Client: How does a small protein grip a surface where greasy methionine, isoleucine and phenylalanine side chains lie beside charged glutamate, aspartate and arginine? It has to cover the first kind without burying the second unpaired. That is the problem at this site on a BON domain-containing protein from Thalassoglobus.

The target sequence is: MEFTNQVTAQKETAAMIAFGRLFDLERKINAKTSGRIKELQVESTGDSIIISGSTTTYYSKQLATQLTLDEFGELILENEIDVS

The starting design, a helical minibinder of 77 residues, is: SEEEYAKIIGELIMIIIKIVIKLVESGSANSREELVREVRERIKDSELAKMIDEEDVLFIITQAVRRVLKALKKLSQ

Backbone model:
């Protein structure tokens, strides 16, 4: 809490919104896929979005892809979800 | 609104990450499951946590714990 309290409110708000979008996307994907993607994680590298995890159906992977592109359509998607 | 919901999640995540780091540094929790439980207890009465669904709070805590532990493990290498 100490270090985040020293960031200006404007910068902190922008960072929280950006970070919240990543976690909210993870939440949406998890909800829409009914928890079928194990170890789901969404990461950003600035120009790319990386989604990862494991699932048993291509439908779950396809749905995760669609939701990610809907949220971050301007970024390059690196889809690392494994279907086994 | 979806934008406002994401903002609330972002604010809560920053608080959660600080709590997780302090718990790990203090050695207060010995497993991922204990970390999640301890964080949940510490934020259960917060106004931010009350503004989103309990299932979403649990998911966010779980993901934050995973990210912090992964980052700390990477730093130890």
């Amino acid at each position: 809490m100490e270090f985040t309290n020293q960031v200006t409110a404007q910068k902190e708000t922008a960072a929280m919104i950006a970070f919240g979008r990543l976690f909210d996307l993870e939440r949406k994907i998890n909800a829409k896929t009914s928890g079928r993607i194990k170890e789901l994680q969404v990461e950003s590298t600035g120009d790319s979005i990386i989604i990862s995890g494991s699932t048993t159906t291509y439908y779950s992977k396809q749905l995760a892809t669609q939701l990610t592109l809907d949220e971050f359509g301007e970024l390059i998607l690196e889809n690392e979800i494994d279907v086994s | 609104s979806e934008e406002e919901y994401a903002k609330i999640i972002g604010e809560l995540i920053m608080i959660i990450i600080k709590i997780v780091i302090k718990l790990v540094e203090s050695g207060s929790a010995n497993s991922r499951e204990e970390l999640v439980r301890e964080v949940r207890e510490r934020i259960k009465d917060s106004e931010l946590a009350k503004m989103i669904d309990e299932e979403d709070v649990l998911f966010i805590i779980t993901q934050a714990v995973r990210r912090v532990l992964k980052a700390l493990k990477k730093l130890s290498q």

Consultant: We can compare each mutant with the working design, meaning the best one so far. All structures and binding effects here are inferred by computation, not measured.

Client: Should I expect the binder mutation K70→L to leave binding intact, or change it?

Consultant: Change it for the worse, by prediction, so K70 stays. This lysine in binder helix 4 only grazes target Q41 and E43, yet the leucine mutant cannot be placed reliably on the target. A positive charge near E43 may matter more than such light contact suggests.

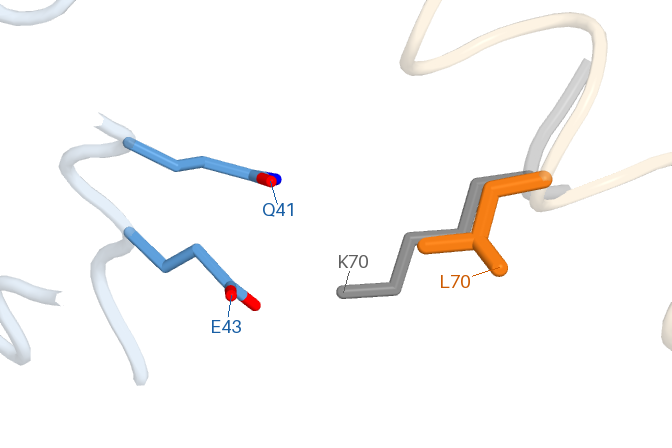
K70→L is overlaid on the earlier pose near target Q41 and E43, with the old side chain gray, the new one orange and target residues blue. Here and below, any dashes link polar atoms that lie close in one sampled model; the text goes by what most predictions agree on, which may be fewer bonds.

Client: Is F59→V deleterious to binding?

Consultant: Yes, it is predicted to be deleterious, and it is dropped. F59, in binder helix 4, lies against target E26, R27 and N30. With valine, the binding arrangement becomes uncertain. Polar side chains have carbon stems on which a ring can rest, and valine is probably too short to reach them.

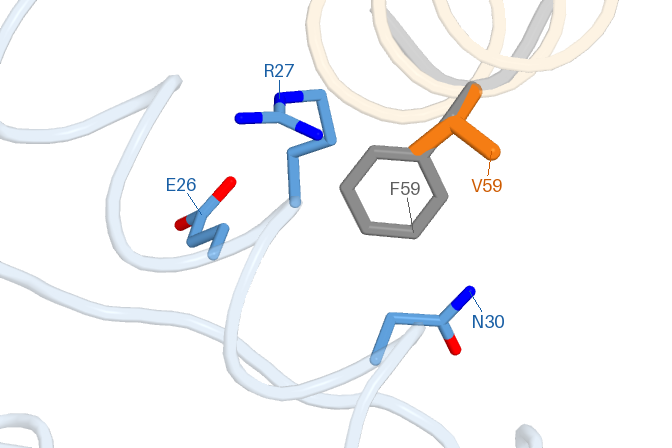
F59→V is overlaid on the earlier pose beside target E26, R27 and N30.

Client: What does K22→E do to the strength of the complex?

Consultant: Nothing notable in the model. Neither side chain at this position in binder helix 1 keeps a contact with the target, which may be why reversing the charge is tolerated. The working design keeps K22.

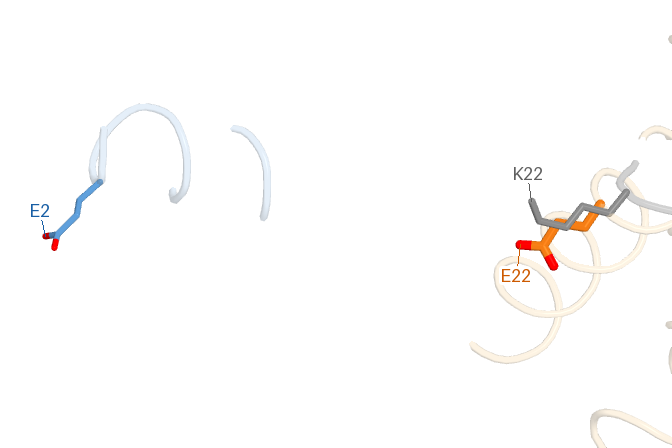
K22→E is shown with target E2.

Client: Is binding preserved in the K70→M mutant?

Consultant: No, predicted binding is reduced, and K70 stays again. The lysine's light touch on target Q41 and E43 gives way to a complex with no dependable geometry. Methionine is long and flexible like lysine but uncharged like leucine, so the two mutants together point to the charge as the likely asset.

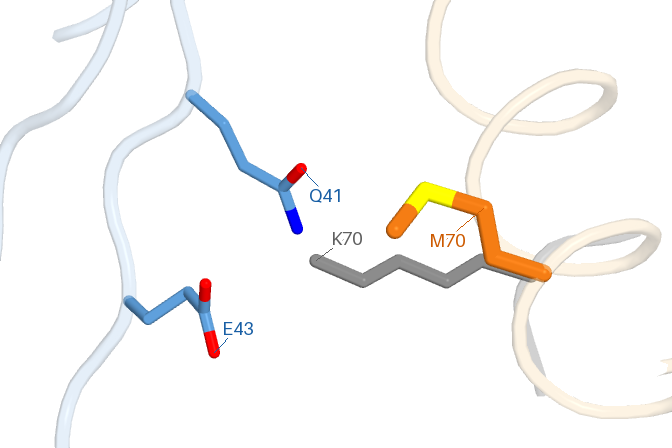
K70→M is overlaid on the earlier pose near target Q41 and E43.

Client: Does A6→L improve binding?

Consultant: Yes, the predicted gain is large, and this becomes the working design. A6, in binder helix 1, scarcely reaches target M16 and G20, whereas leucine settles against G20, R21 and D24. Glycine leaves a hollow on a helix surface, and the longer side chain plausibly fills it.

Elsewhere, binder E3 meets target I17, binder I9 meets target G20, and binder R32 forms a salt bridge with target E39. Binder K7 loses target I17, and binder I17 loses target F19. Part of the gain may come from this resettling.

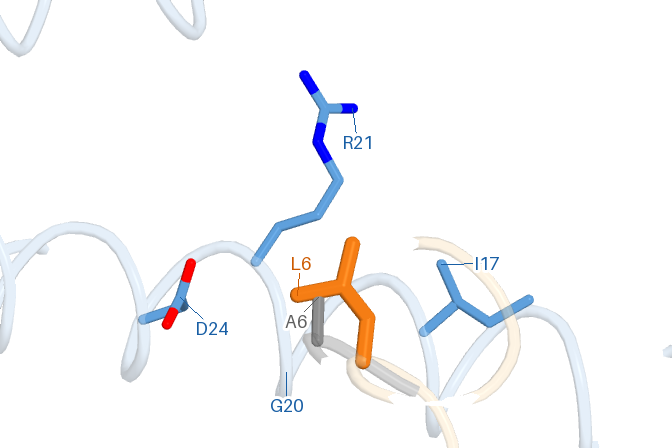
A6→L is shown with target I17, G20, R21 and D24.

Client: Does the F59→Y mutant bind less well than the working design?

Consultant: Yes, far less well by prediction, so F59 remains. Phenylalanine rests on target E26, R27 and N30, while the tyrosine mutant finds no convincing fit. The added hydroxyl may be crowded, or buried without a partner. Taken with valine, this suggests a spot particular about size and shape.

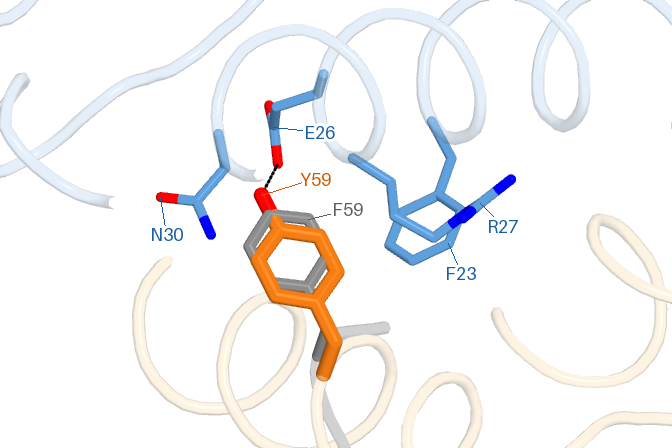
F59→Y is shown with target F23, E26, R27 and N30.

Client: Should I expect I60→Y to leave binding intact, or change it?

Consultant: Expect a large change for the better, and Y60 is carried forward. Isoleucine here in binder helix 4 only brushes target F23. Tyrosine lies against F23 and R27 and hydrogen-bonds to D24 and R27. It seems to suit this boundary by offering a ring to the nonpolar side and a hydroxyl to the charged side.

Binder K7 and I17 also regain target I17 and F19, respectively, while binder E3 and A64 lose their packing on target I17 and F23.

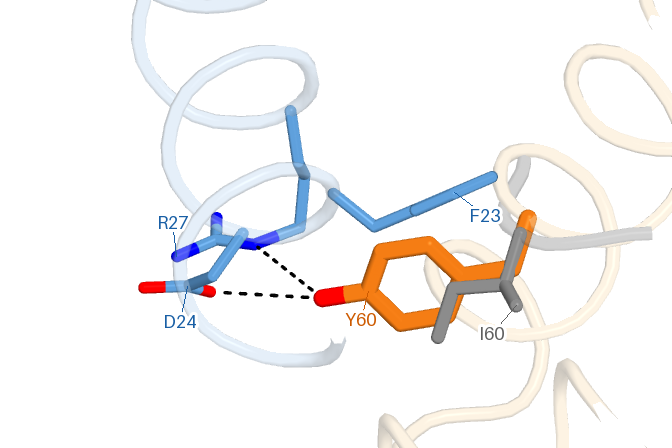
I60→Y is shown with target F23, D24 and R27.

Client: Is the combination of K7→L, E11→L and I13→A deleterious to binding?

Consultant: No, it is computed to be advantageous, and all three helix 1 mutations enter the working design. Binder L7 keeps the lysine's contacts with target T13 and I17 and adds M16. Binder L11 touches target M16, as the glutamate does, and binder A13 still meets target F19 and F23 despite its smaller size. Binder A64 recovers target F23, while binder D56 loses its salt bridge to target R27.

Surrounding a methionine with leucines in place of charges makes chemical sense, but no single mutation can take the credit.

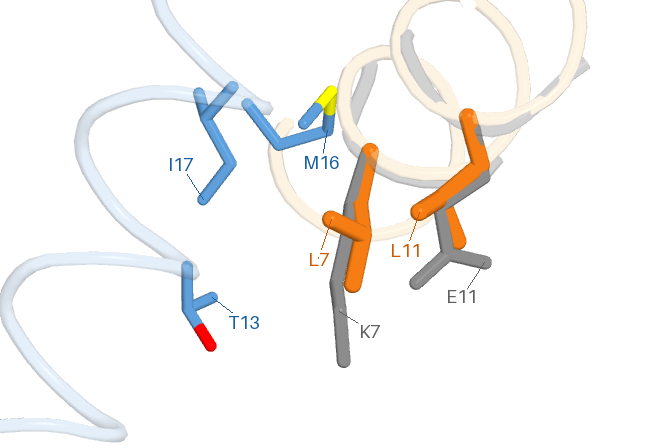
K7→L and E11→L are shown with target T13, M16 and I17.

Client: What do S31→D, E38→K and M51→Q do to the strength of the complex?

Consultant: Nothing notable is predicted, and they are not kept. They sit in a binder loop, helix 2 and helix 3, respectively, and make no lasting contact with the target before or after.

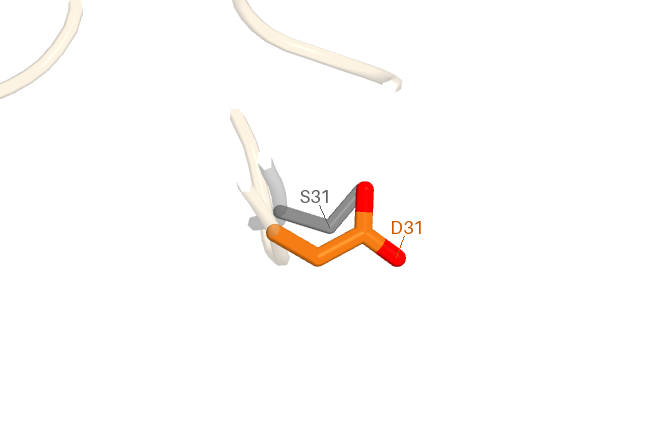
S31→D is shown with no target residue near enough to draw.

Client: Is binding preserved in the R66→L mutant?

Consultant: Yes, essentially preserved in the model, though R66 stays. This arginine in binder helix 4 rests on target E39, forms a salt bridge with it, and hydrogen-bonds to the backbone of target L40. Leucine retains only the packing on E39. Those polar bonds may bring little net benefit, perhaps because water competes for them.

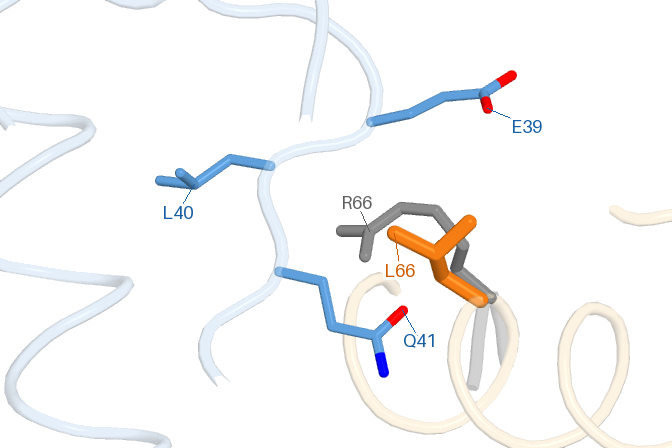
R66→L is shown with target E39, L40 and Q41.

Client: Does Y5→M improve binding?

Consultant: No, it is predicted to be roughly neutral, so Y5 remains. The tyrosine in binder helix 1 only skims target D24, and methionine has no consistent partner. There seems to be little to lose here.

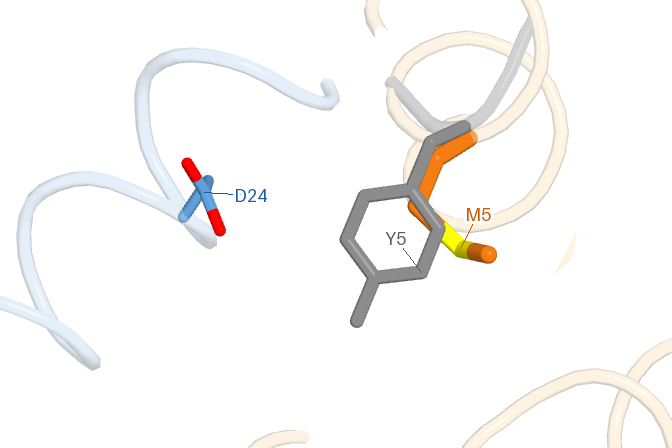
Y5→M is shown with target D24.

Client: Does the mutant with M14→V, L58→K and A64→G bind less well than the working design?

Consultant: No, it is expected to bind about as well, but it is not adopted. In binder helix 1, valine keeps the methionine's contacts with target M16 and F19. In helix 4, neither residue at position 58 engages the target, and glycine at 64 gives up most of the alanine's contact with target F23. The effects could each be small, or could offset one another.

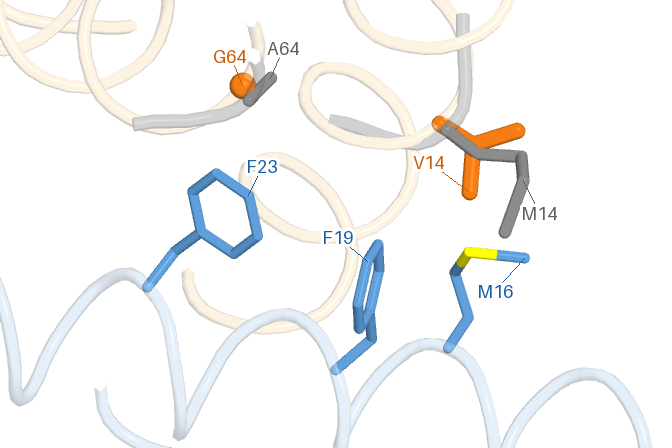
M14→V and A64→G are shown with target M16, F19 and F23.

Client: Should I expect E2→Q, I9→E and G10→L together to leave binding intact, or change it?

Consultant: Change it greatly for the worse, by prediction, and none is kept. In helix 1 of the working design, E2 lies near the like charge of target E71, I9 rests on target G20 and D24, and G10 lightly touches target M16, F19 and G20. The mutant has no trustworthy placement.

Glutamate at 9 could repel target D24, and leucine at 10 could wedge the helices apart, outweighing any relief from neutralizing binder E2. This mutant cannot separate those effects.

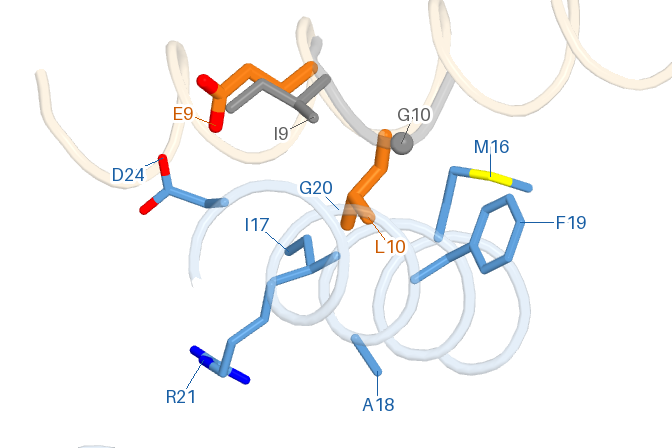
I9→E and G10→L are overlaid on the earlier pose beside target residues including M16, F19, G20 and D24.

Client: Is Q63→H deleterious to binding?

Consultant: Yes, deleterious in the model, so Q63 stays. From binder helix 4, glutamine lies on target F23 and hydrogen-bonds to both E26 and the L40 backbone, linking the target's helix to a loop. Histidine keeps the backbone bond and rests against L40, but loses F23 and E26. Its stiffer ring apparently cannot serve both sides at once.

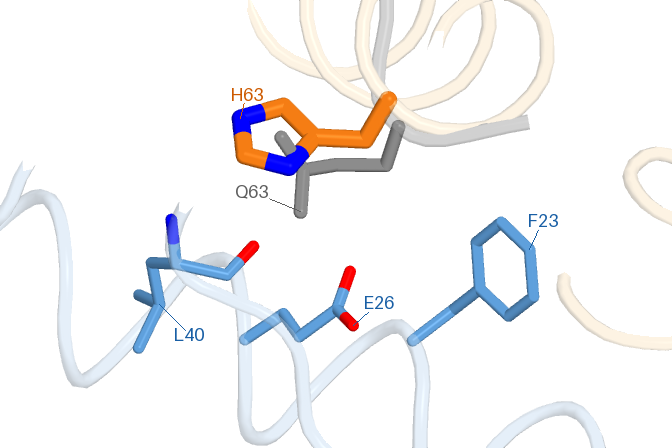
Q63→H is shown with target F23, E26 and L40.

Client: What does Y60→K do to the strength of the complex?

Consultant: It is predicted to weaken it greatly, and Y60 is retained. In the working design, tyrosine covers target F23 and R27 and hydrogen-bonds to R27. With lysine, it is unclear how the binder would sit. Losing the ring and bringing a positive charge near an arginine are both plausible causes.

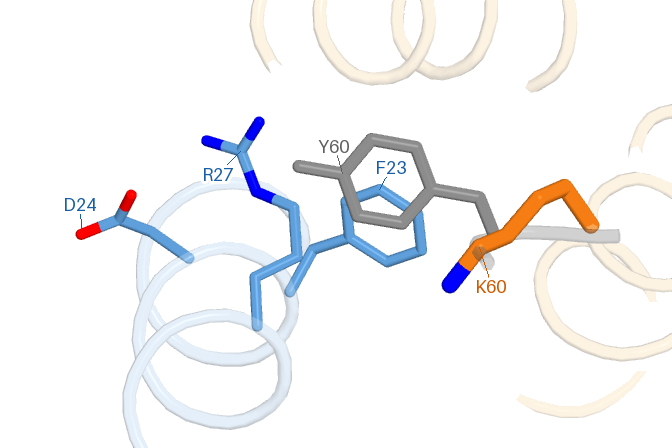
Y60→K is shown with target F23, D24 and R27.

Client: Is binding preserved in the V39→T mutant?

Consultant: Yes, predicted binding is essentially preserved, and the working design is unchanged. The two side chains are similar in shape, and neither holds a contact with the target from this position in binder helix 2.

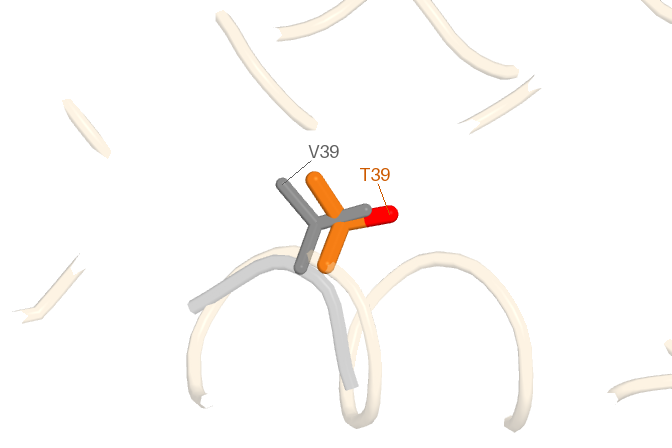
V39→T is shown with no target residue within drawing range.

Client: Do E3→M, L6→F and L11→F improve binding?

Consultant: No, together they are computed to be roughly neutral and are left out. All lie in binder helix 1. Methionine at 3 settles on target I17, which glutamate hardly reaches. Phenylalanine at 6 meets the same target residues as leucine, now I17, R21 and D24, and position 11 still meets target M16. The extra bulk seems to fit without adding much.

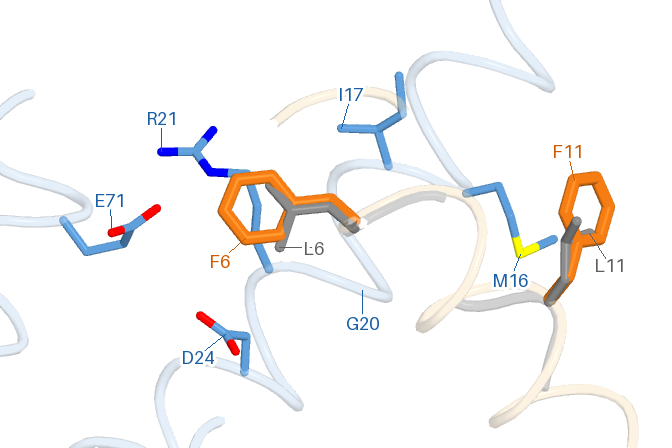
L6→F and L11→F are shown with target M16, I17, G20, R21, D24 and E71.

Client: Does the S76→A mutant bind less well than the working design?

Consultant: No, about as well by prediction, and S76 stays. Neither residue, near the end of binder helix 4, maintains contact with the target. Binder R66 loses its packing on target E39, a shift that the contacts at 76 do not explain.

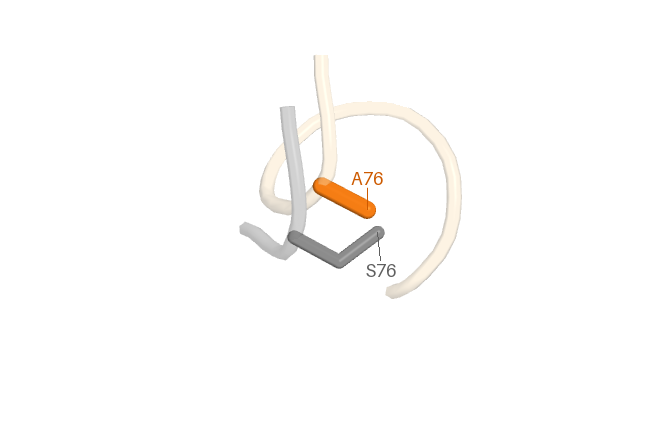
S76→A is shown with no target residue close enough to appear.

Client: Which design comes out best overall?

Consultant: The one carrying A6→L, K7→L, E11→L, I13→A and I60→Y. It is predicted to bind far better than the start, and its interface is modelled with confidence.

Its sequence is: SEEEYLLIIGLLAMIIIKIVIKLVESGSANSREELVREVRERIKDSELAKMIDEEDVLFYITQAVRRVLKALKKLSQ

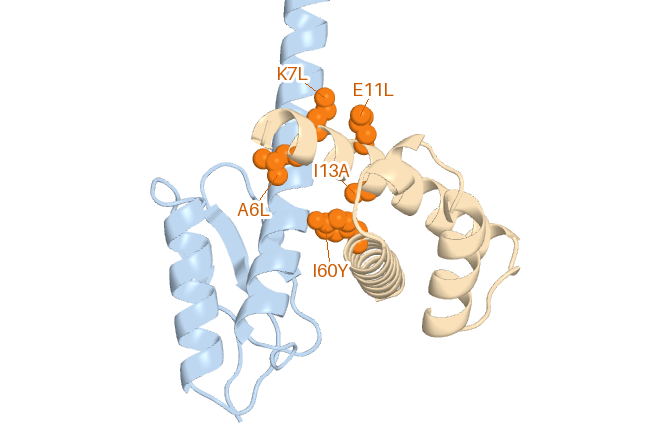
The final complex is shown with the target pale blue, the binder pale orange and the side chains that differ from the start as orange spheres.

Client: What does this target want from a binder?

Consultant: The predictions favor two helices with different jobs. Binder helix 1 supplies a nonpolar face. Leucine at 6 reaches target I17, R21 and D24 and does far better than alanine. Leucines at 7 and 11, around target M16, are favored as a set with alanine at 13, against target F19 and F23. Binder I9, M14 and I17 complete that face.

Binder helix 4 handles the mixed chemistry. The predictions favor phenylalanine at 59 against target E26, R27 and N30, tyrosine at 60 across target F23 and R27, glutamine at 63 between target E26 and the L40 backbone, and lysine at 70, which pairs with target E43 in the final model. Binder R67 also bonds to target E26 and the V42 backbone, though no mutant tests it.

The predictions argue against valine or tyrosine at binder position 59, lysine at 60, histidine at 63, and leucine or methionine at 70. An acid at 9 with bulk at 10 is also suspect, although that evidence comes from a triple mutant. Further bulk at 3, 6 and 11 brings no expected gain, and neither do the mutations away from the interface.